# Reading a Minibinder Interface on a DUF3892 Domain

The target is a DUF3892 domain-containing protein from the Bacteroidota/Chlorobiota group.

Target sequence: MAEYRISGVWKNSDGVITAYAFHTVTGPNKLTRAQKKTKAEAIATVELKGNHTITWLWNYKTSRFELGEKVTVVGTGNNKYLRSNPDNQLTDNLGHLINFDWIAP

Starting binder sequence: QNLSPVAERVLRALLAHFGLGAEDEDSPAREYVVASVARDAREPGDDERVLLRESRRRVRERLQ

Predicted starting complex, target first:
Amino acid sequence: MAEYRISGVWKNSDGVITAYAFHTVTGPNKLTRAQKKTKAEAIATVELKGNHTITWLWNYKTSRFELGEKVTVVGTGNNKYLRSNPDNQLTDNLGHLINFDWIAP
Amino acid sequence: QNLSPVAERVLRALLAHFGLGAEDEDSPAREYVVASVARDAREPGDDERVLLRESRRRVRERLQ
């Protein structure tokens, strides 16, 4: 059983998410550095029973991160994708996370 | 923080990259990153890629 945070994404030239920035929780308010996981790796990580993944959102008022929403896998077979659901809406809002293309290749 | 939008985006980027800046975190590492960005940010309109590169280099060396 492991606990993760997702802080950002990589996107291709069409704006499609290709990878996710994961952090492993190692203690109270302690996270590893960002680890790049491909979409397939991220799906496998999130859907593994016992894992718990939450978005990690920047608060512009405090200049700190705070816990966002639980991340789940939606779909079946070749149509799986990751999603957070802040209002019970069926929307993909992971594309609004930090863009890592310029931060870490 | 009274950082420009560019400097705040760079701060956010660095803290995300290094896994720092949780809500209740109060650490010398985070304080160093904040100070580094604030020191390197001089004026509105600073190029964020340049600022990121300069601050990241300093932070990486410190956090070794």

Every structure and every outcome below was computed, and no experiment stands behind any of them.

## Helix 1 beside Trp102, Arg33 and Trp58

The first variant carried two substitutions on the binder's helix 1, V10I and F18Y. It came out level with the parent in the prediction, so the parent stayed. Val10 had only grazed the target's Trp102, and the longer isoleucine packed against it properly. At position 18, phenylalanine and tyrosine both lay against the target's Arg33. The likely reason for so little change is that both swaps kept the character of the side chain: greasy for greasy, aromatic for aromatic.

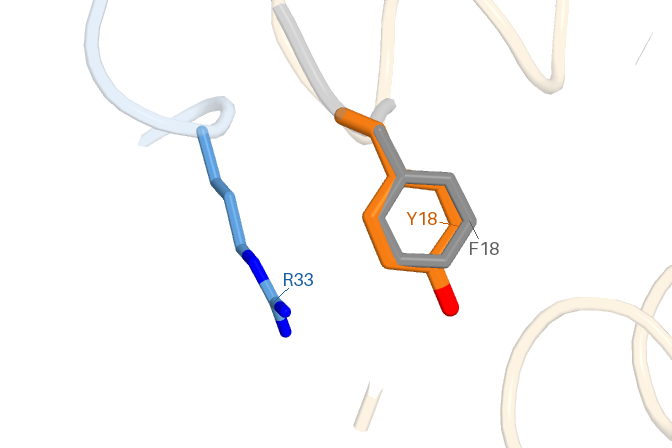
F18Y on the binder, with the old side chain in gray, the new one in orange and the target's Arg33 in blue. These views use one predicted model apiece and draw its polar contacts as dashes; some don't hold up in repeat predictions, and the text doesn't count them.

The next variant combined E8R and F18E, again on helix 1. It was strongly disfavored by the calculation and was dropped. In the parent, Glu8 hydrogen-bonded to the target's Trp58 and packed on Trp58 and Tyr60, while Phe18 covered Arg33. In the variant the binder shifted, neither new side chain kept a steady contact, and the binder's Leu11 also came away from Trp58. Glu18 might have been expected to attract Arg33, but no such pairing appeared. The contacts show what was lost, not which substitution caused it.

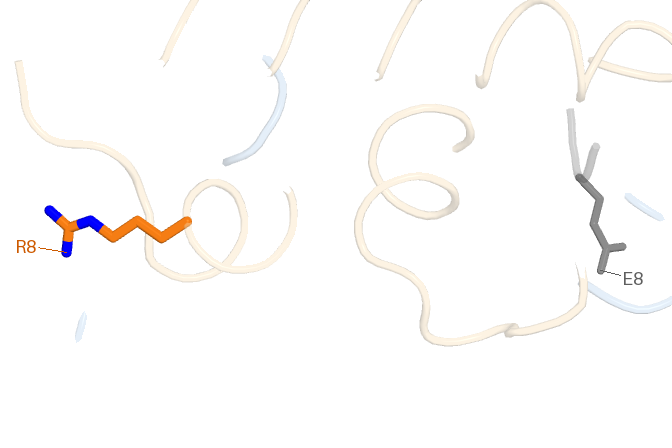
E8R, with the old binder laid onto the new pose; no target residue is close enough to be drawn.

## Ala16 between Phe65 and Phe100

Next came A16V on helix 1 with E25L in the loop that follows. Predicted affinity was far lower, and the parent was kept. Ala16 had packed on the target's Phe65 and Phe100, while Glu25 had used its backbone to hydrogen-bond to Arg64. The model could not place this variant reliably, so its new contacts are unknown. Valine is bulkier than alanine, and there may be little room for it beside two large aromatic rings.

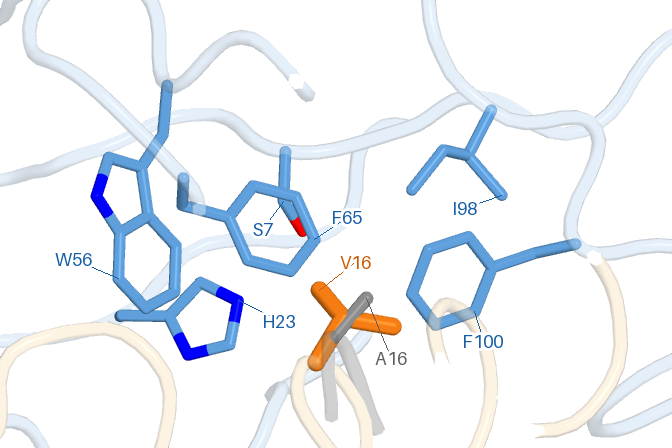
A16V on the binder, with the target's Ser7, His23, Trp56, Phe65, Ile98 and Phe100.

A16V returned in another variant, this time beside A13L, one helix position group away. This pair also fell far behind the parent in the prediction and was not carried forward. Ala13 had packed on the target's Trp102 and Ile103. Once more there was no trustworthy pose to read. Both substitutions add bulk to small residues already in contact with the target, so crowding is a reasonable guess, though the pair cannot say which one mattered more.

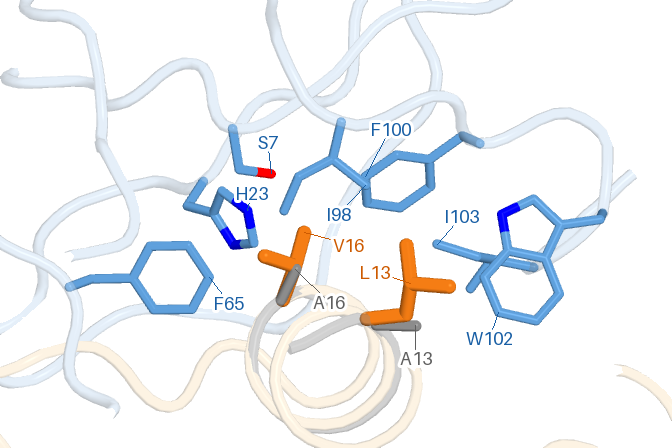
A16V and A13L, laid onto the earlier design's pose, with the target's Ser7, His23, Phe65, Ile98, Phe100, Trp102 and Ile103.

## Arg12 at the Trp58 and Tyr60 patch

The following variant paired R12I on helix 1 with R30Q on helix 2. It was disfavored by the calculation, and the parent stayed. Arg12 had packed on the target's Trp58 and Ile98 and hydrogen-bonded to Tyr60. Ile12 packed on all three, but its side chain cannot form a hydrogen bond, which may be part of the cost. Nearby, Glu8 and Leu11 lost their contacts with Trp58. Arg30 had rested on the target's Arg64 despite their matching charges; Gln30 touched it only lightly.

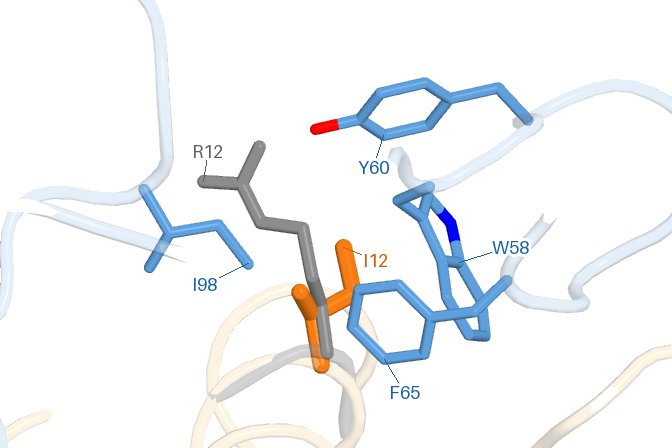
R12I in the variant that also carried R30Q, with the target's Trp58, Tyr60, Phe65 and Ile98.

R12I was then combined with L52S, on helix 3. Predicted affinity was again lower, and the parent remained. Ile12 made the same contacts as before, and Glu8 and Leu11 again let go of Trp58. Leu52 had packed on the target's Trp102 and Ile103, whereas Ser52 reached only Trp102. A small polar serine offers less greasy surface to this patch, so either substitution could have contributed.

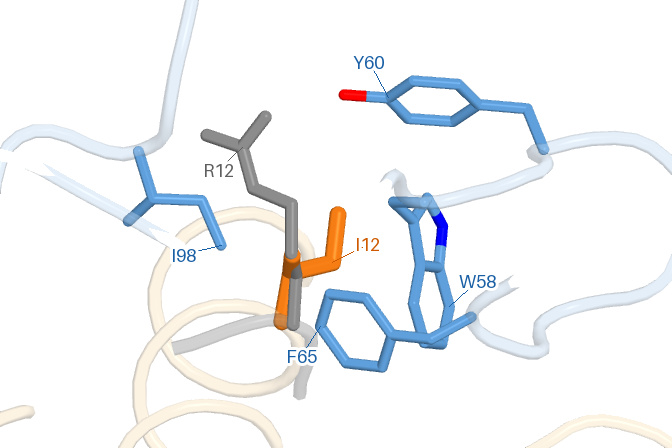
R12I in the variant that also carried L52S, with the target's Trp58, Tyr60, Phe65 and Ile98.

A larger set followed: R12E and H17V on helix 1, with A22L and E25D in the next loop. The calculation strongly disfavored it, and it was set aside. Besides the Arg12 contacts, the parent had His17 sharing a backbone-to-backbone hydrogen bond with the target's Ala34 and packing on Ile103. Ala22 packed on Asn29, and both Ala22 and Glu25 used their backbones to hydrogen-bond to Arg64. The variant had no dependable pose, and with four changes at once the cause cannot be singled out.

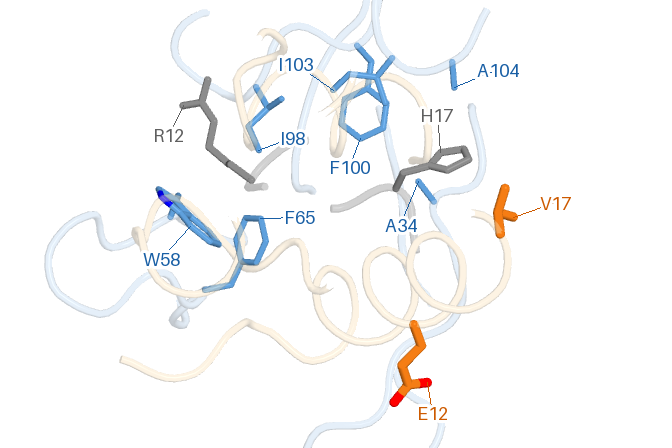
H17V and R12E, laid onto the earlier design's pose, with the target's Ala34, Trp58, Phe65, Ile98, Phe100, Ile103 and Ala104.

## The end of helix 1, from Ala16 to Phe18

Two trimming substitutions came next, A16G and F18A. The variant landed far behind the parent in the prediction, and the parent was retained. The model again gave no pose worth interpreting. Both changes remove side-chain surface, at positions that had covered Phe65 and Phe100 in one case and Arg33 in the other, so lost packing is a plausible reason.

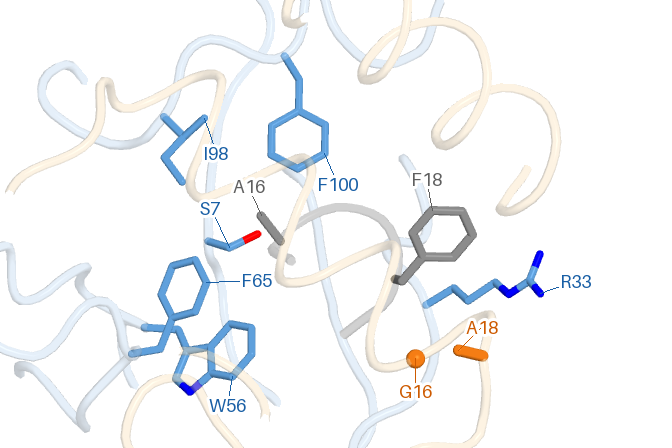
A16G and F18A, laid onto the earlier design's pose, with the target's Ser7, Arg33, Trp56, Phe65, Ile98 and Phe100.

The next variant kept F18A but joined it to H17V. Predicted affinity dropped sharply, and the parent held its place. His17 had packed on the target's Ile103 and Phe18 on Arg33. Valine and alanine are both smaller than the residues they replaced, which suggests thinner coverage here, although the uncertain pose leaves that untested.

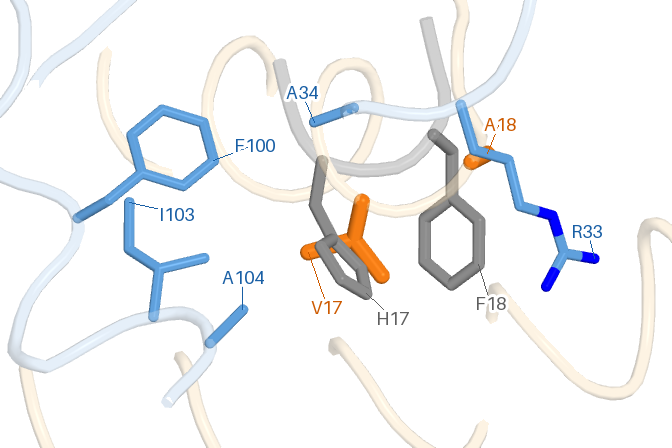
H17V and F18A, laid onto the earlier design's pose, with the target's Arg33, Ala34, Phe100, Ile103 and Ala104.

Position 17 changed again in H17D, together with R56F on helix 3. This variant was also strongly disfavored by the calculation and went no further. Arg56 had used its side chain to hydrogen-bond to the backbone of the target's Ile103, the same residue His17 packed on. Aspartate puts a charge beside greasy Ile103, and phenylalanine cannot replace arginine's side-chain hydrogen bond. Either could have hurt, but no reliable pose shows how.

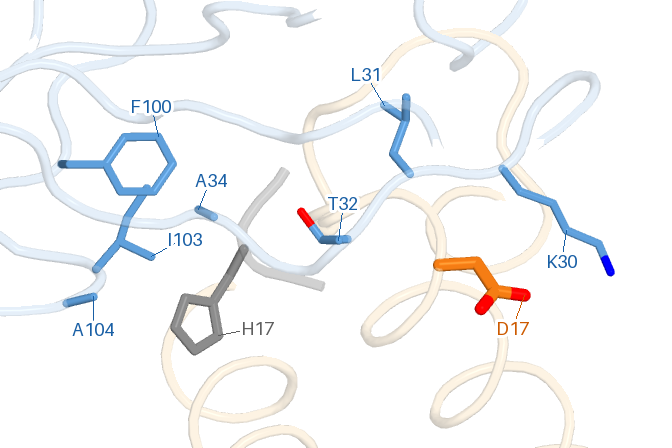
H17D, laid onto the earlier design's pose, with the target's Lys30, Leu31, Thr32, Ala34, Phe100, Ile103 and Ala104.

## The loop after helix 1

Four substitutions were then made together: E8K on helix 1, and G19D, L20F and E23D in the loop. The variant came out far behind in the prediction, and the parent stayed. Gly19 had lightly touched the target's His23, Leu31, Thr32, Arg33 and Trp56, and Leu20 had brushed Trp56 and Phe65. Glu23 had a backbone-to-backbone hydrogen bond with Phe65. Extra bulk at positions 19 and 20 may have disturbed this close stretch, but the pose was too uncertain to confirm it.

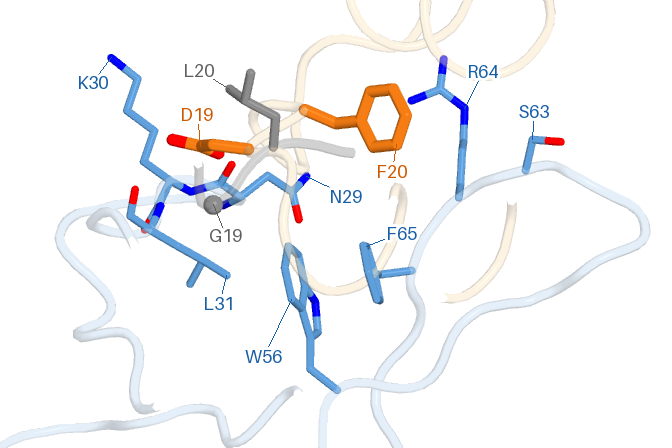
G19D and L20F, laid onto the earlier design's pose, with the target's Asn29, Lys30, Leu31, Trp56, Ser63, Arg64 and Phe65.

The next variant paired H17Y on helix 1 with E25D in the loop. It was favored by the calculation and became the new parent. Tyr17 kept the backbone hydrogen bond with the target's Ala34 and packed on Ala104 as well as Ile103. Asp25 kept its backbone hydrogen bond to Arg64, and Glu23 gained one, while Glu8 lost its packing on Trp58. The larger aromatic ring at position 17 probably helped by covering more of the target, though E25D came with it.

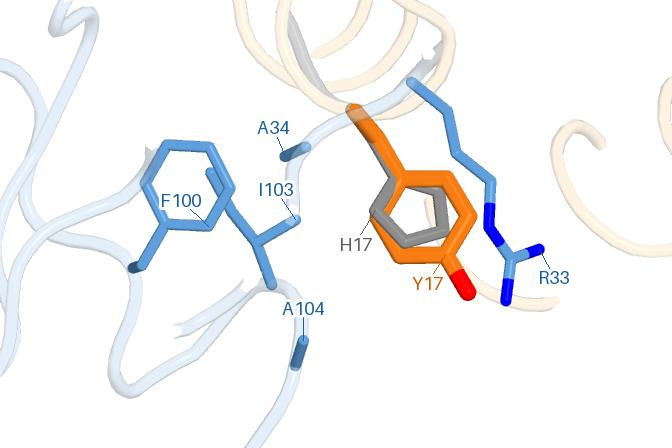
H17Y on the binder, with the target's Arg33, Ala34, Phe100, Ile103 and Ala104.

## Charges facing Arg33 and Lys30

From this parent, R42A on helix 2 was combined with R60E on helix 3. The result was level with the parent in the prediction, so nothing was carried forward. Residue 42 had no steady contact with the target before or after. Arg60 had sat near the target's Arg33, like charge beside like charge, and Glu60 formed a salt bridge with it. That gain was perhaps offset elsewhere: Ala13 lost its packing on Trp102, and Ala22 and Glu23 lost backbone hydrogen bonds to Arg64.

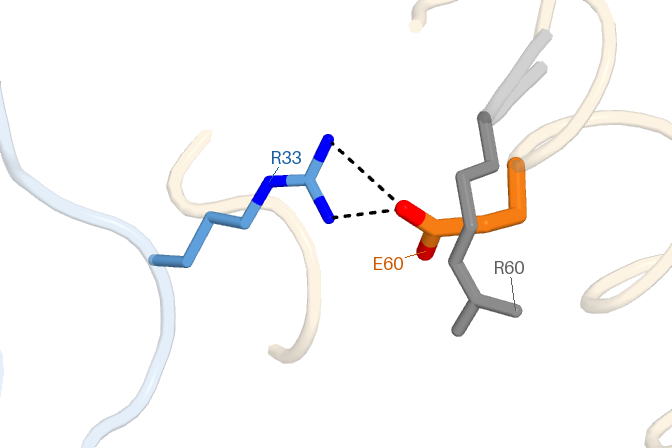
R60E in the variant that also carried R42A, with the target's Arg33.

R60E appeared again, now with S27D in the loop before helix 2. This time predicted affinity was higher, and the variant became the parent. Glu60 made the same salt bridge with Arg33. Asp27 lightly touched the target's Lys30, where Ser27 had made no steady contact. Arg30 gained a side-chain hydrogen bond to the backbone of Ser63, and Tyr17 packed on Phe100. Placing negative charge near two positive target residues is a sensible explanation, but the share due to each substitution is unknown.

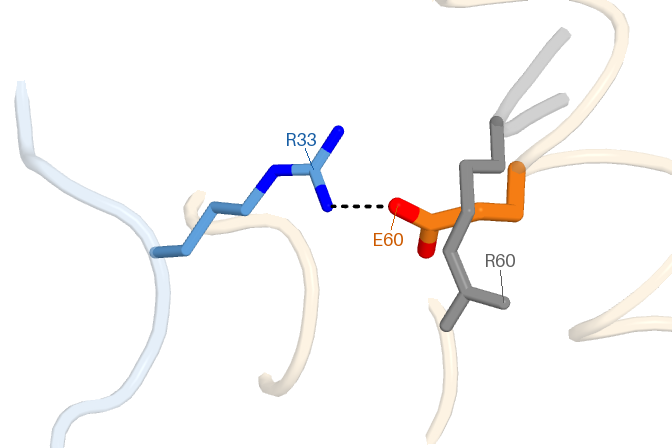
R60E in the variant that also carried S27D, with the target's Arg33.

## Position 8 at the Tyr60 edge

The next variant changed E8R and L14I on helix 1, P44F on helix 2 and V50T on helix 3. It came out ahead in the prediction and replaced the parent. Glu8 had hydrogen-bonded to the target's Trp58 and touched Tyr60. Arg8 instead used its side chain to hydrogen-bond to the backbone of Tyr60, and packed on that residue. Ile14 stayed against Ile103, as Leu14 had. Residues 44 and 50 had no steady target contact either way, so the contacts do not fully explain the gain.

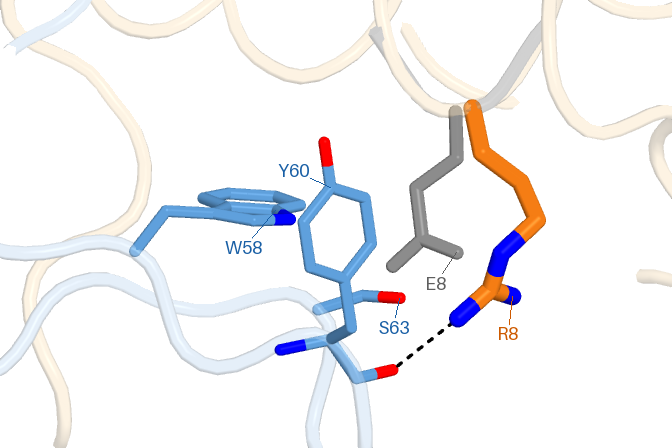
E8R on the binder, with the target's Trp58, Tyr60 and Ser63.

## Gly21 alongside Phe65

Next, G21M in the loop was joined by E31N on helix 2. The variant was disfavored by the calculation, and the parent stayed. Gly21 had shared a backbone-to-backbone hydrogen bond with the target's Phe65. Met21 packed on Ser7, His23, Leu31, Trp56 and Phe65, but that hydrogen bond disappeared, as did the one between Glu23 and Phe65. Residue 31 made no steady contact in either version. The added greasy packing probably did not repay the lost backbone pairing.

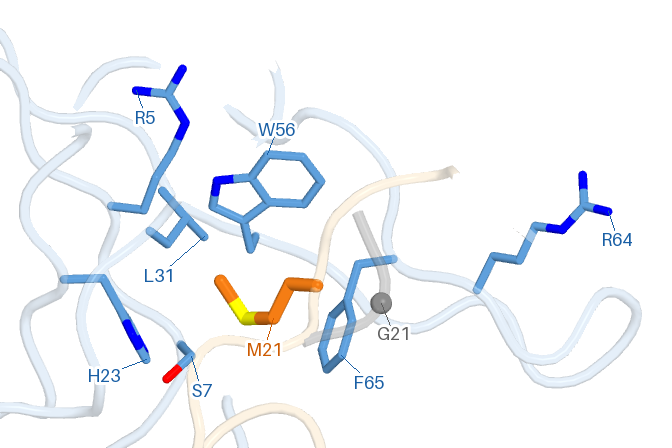
G21M on the binder, with the target's Arg5, Ser7, His23, Leu31, Trp56, Arg64 and Phe65.

That left the variant with E8R, L14I, P44F and V50T as the overall best, predicted to be far ahead of the starting design.

Best binder sequence: QNLSPVARRVLRAILAYFGLGAEDDDDPAREYVVASVARDAREFGDDERTLLRESRRRVEERLQ

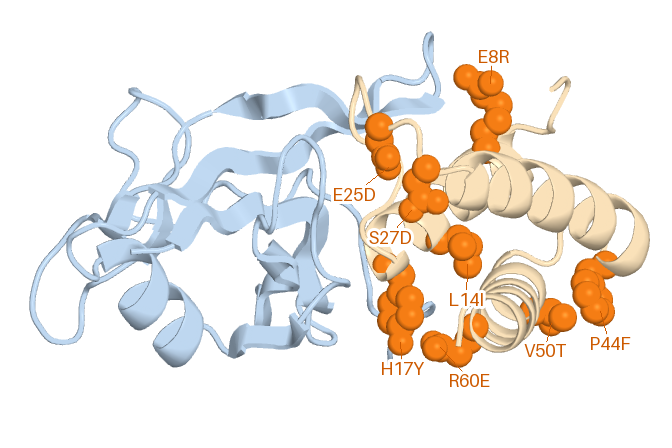
The whole complex, with the target in pale blue, the binder in pale orange and the side chains that differ from the start as orange spheres.

## What this target wants from a binder

The predictions favor a helix 1 that fits closely against the target's aromatic residues. Position 16 should stay alanine: valine and glycine both appeared only in strongly disfavored variants, always with partners. Position 17 favors a large aromatic such as tyrosine over Ile103 and Ala104, while valine and aspartate fared badly in company. Position 18 should stay aromatic against Arg33, since tyrosine was tolerated but alanine and glutamate came with steep predicted losses.

Arginine is the better choice at position 12, where it can both pack on Trp58 and hydrogen-bond to Tyr60; isoleucine and glutamate were never favored. Position 8 depends on context. Arginine there belonged to one strongly disfavored variant and one favored one.

On helix 3, Leu52 and Arg56 serve Trp102 and Ile103, and the variants that replaced them lost ground, though never through those changes alone. Negative residues suit positions 27 and 60, near Lys30 and Arg33, but the salt bridge from position 60 did not raise predicted affinity in every variant.

In the loop, the predictions favor keeping Gly21 and the backbone hydrogen bonds to Phe65. The main things to avoid are bulk at position 16, lost aromatic cover at positions 17 and 18, and extra packing bought at the expense of backbone pairing.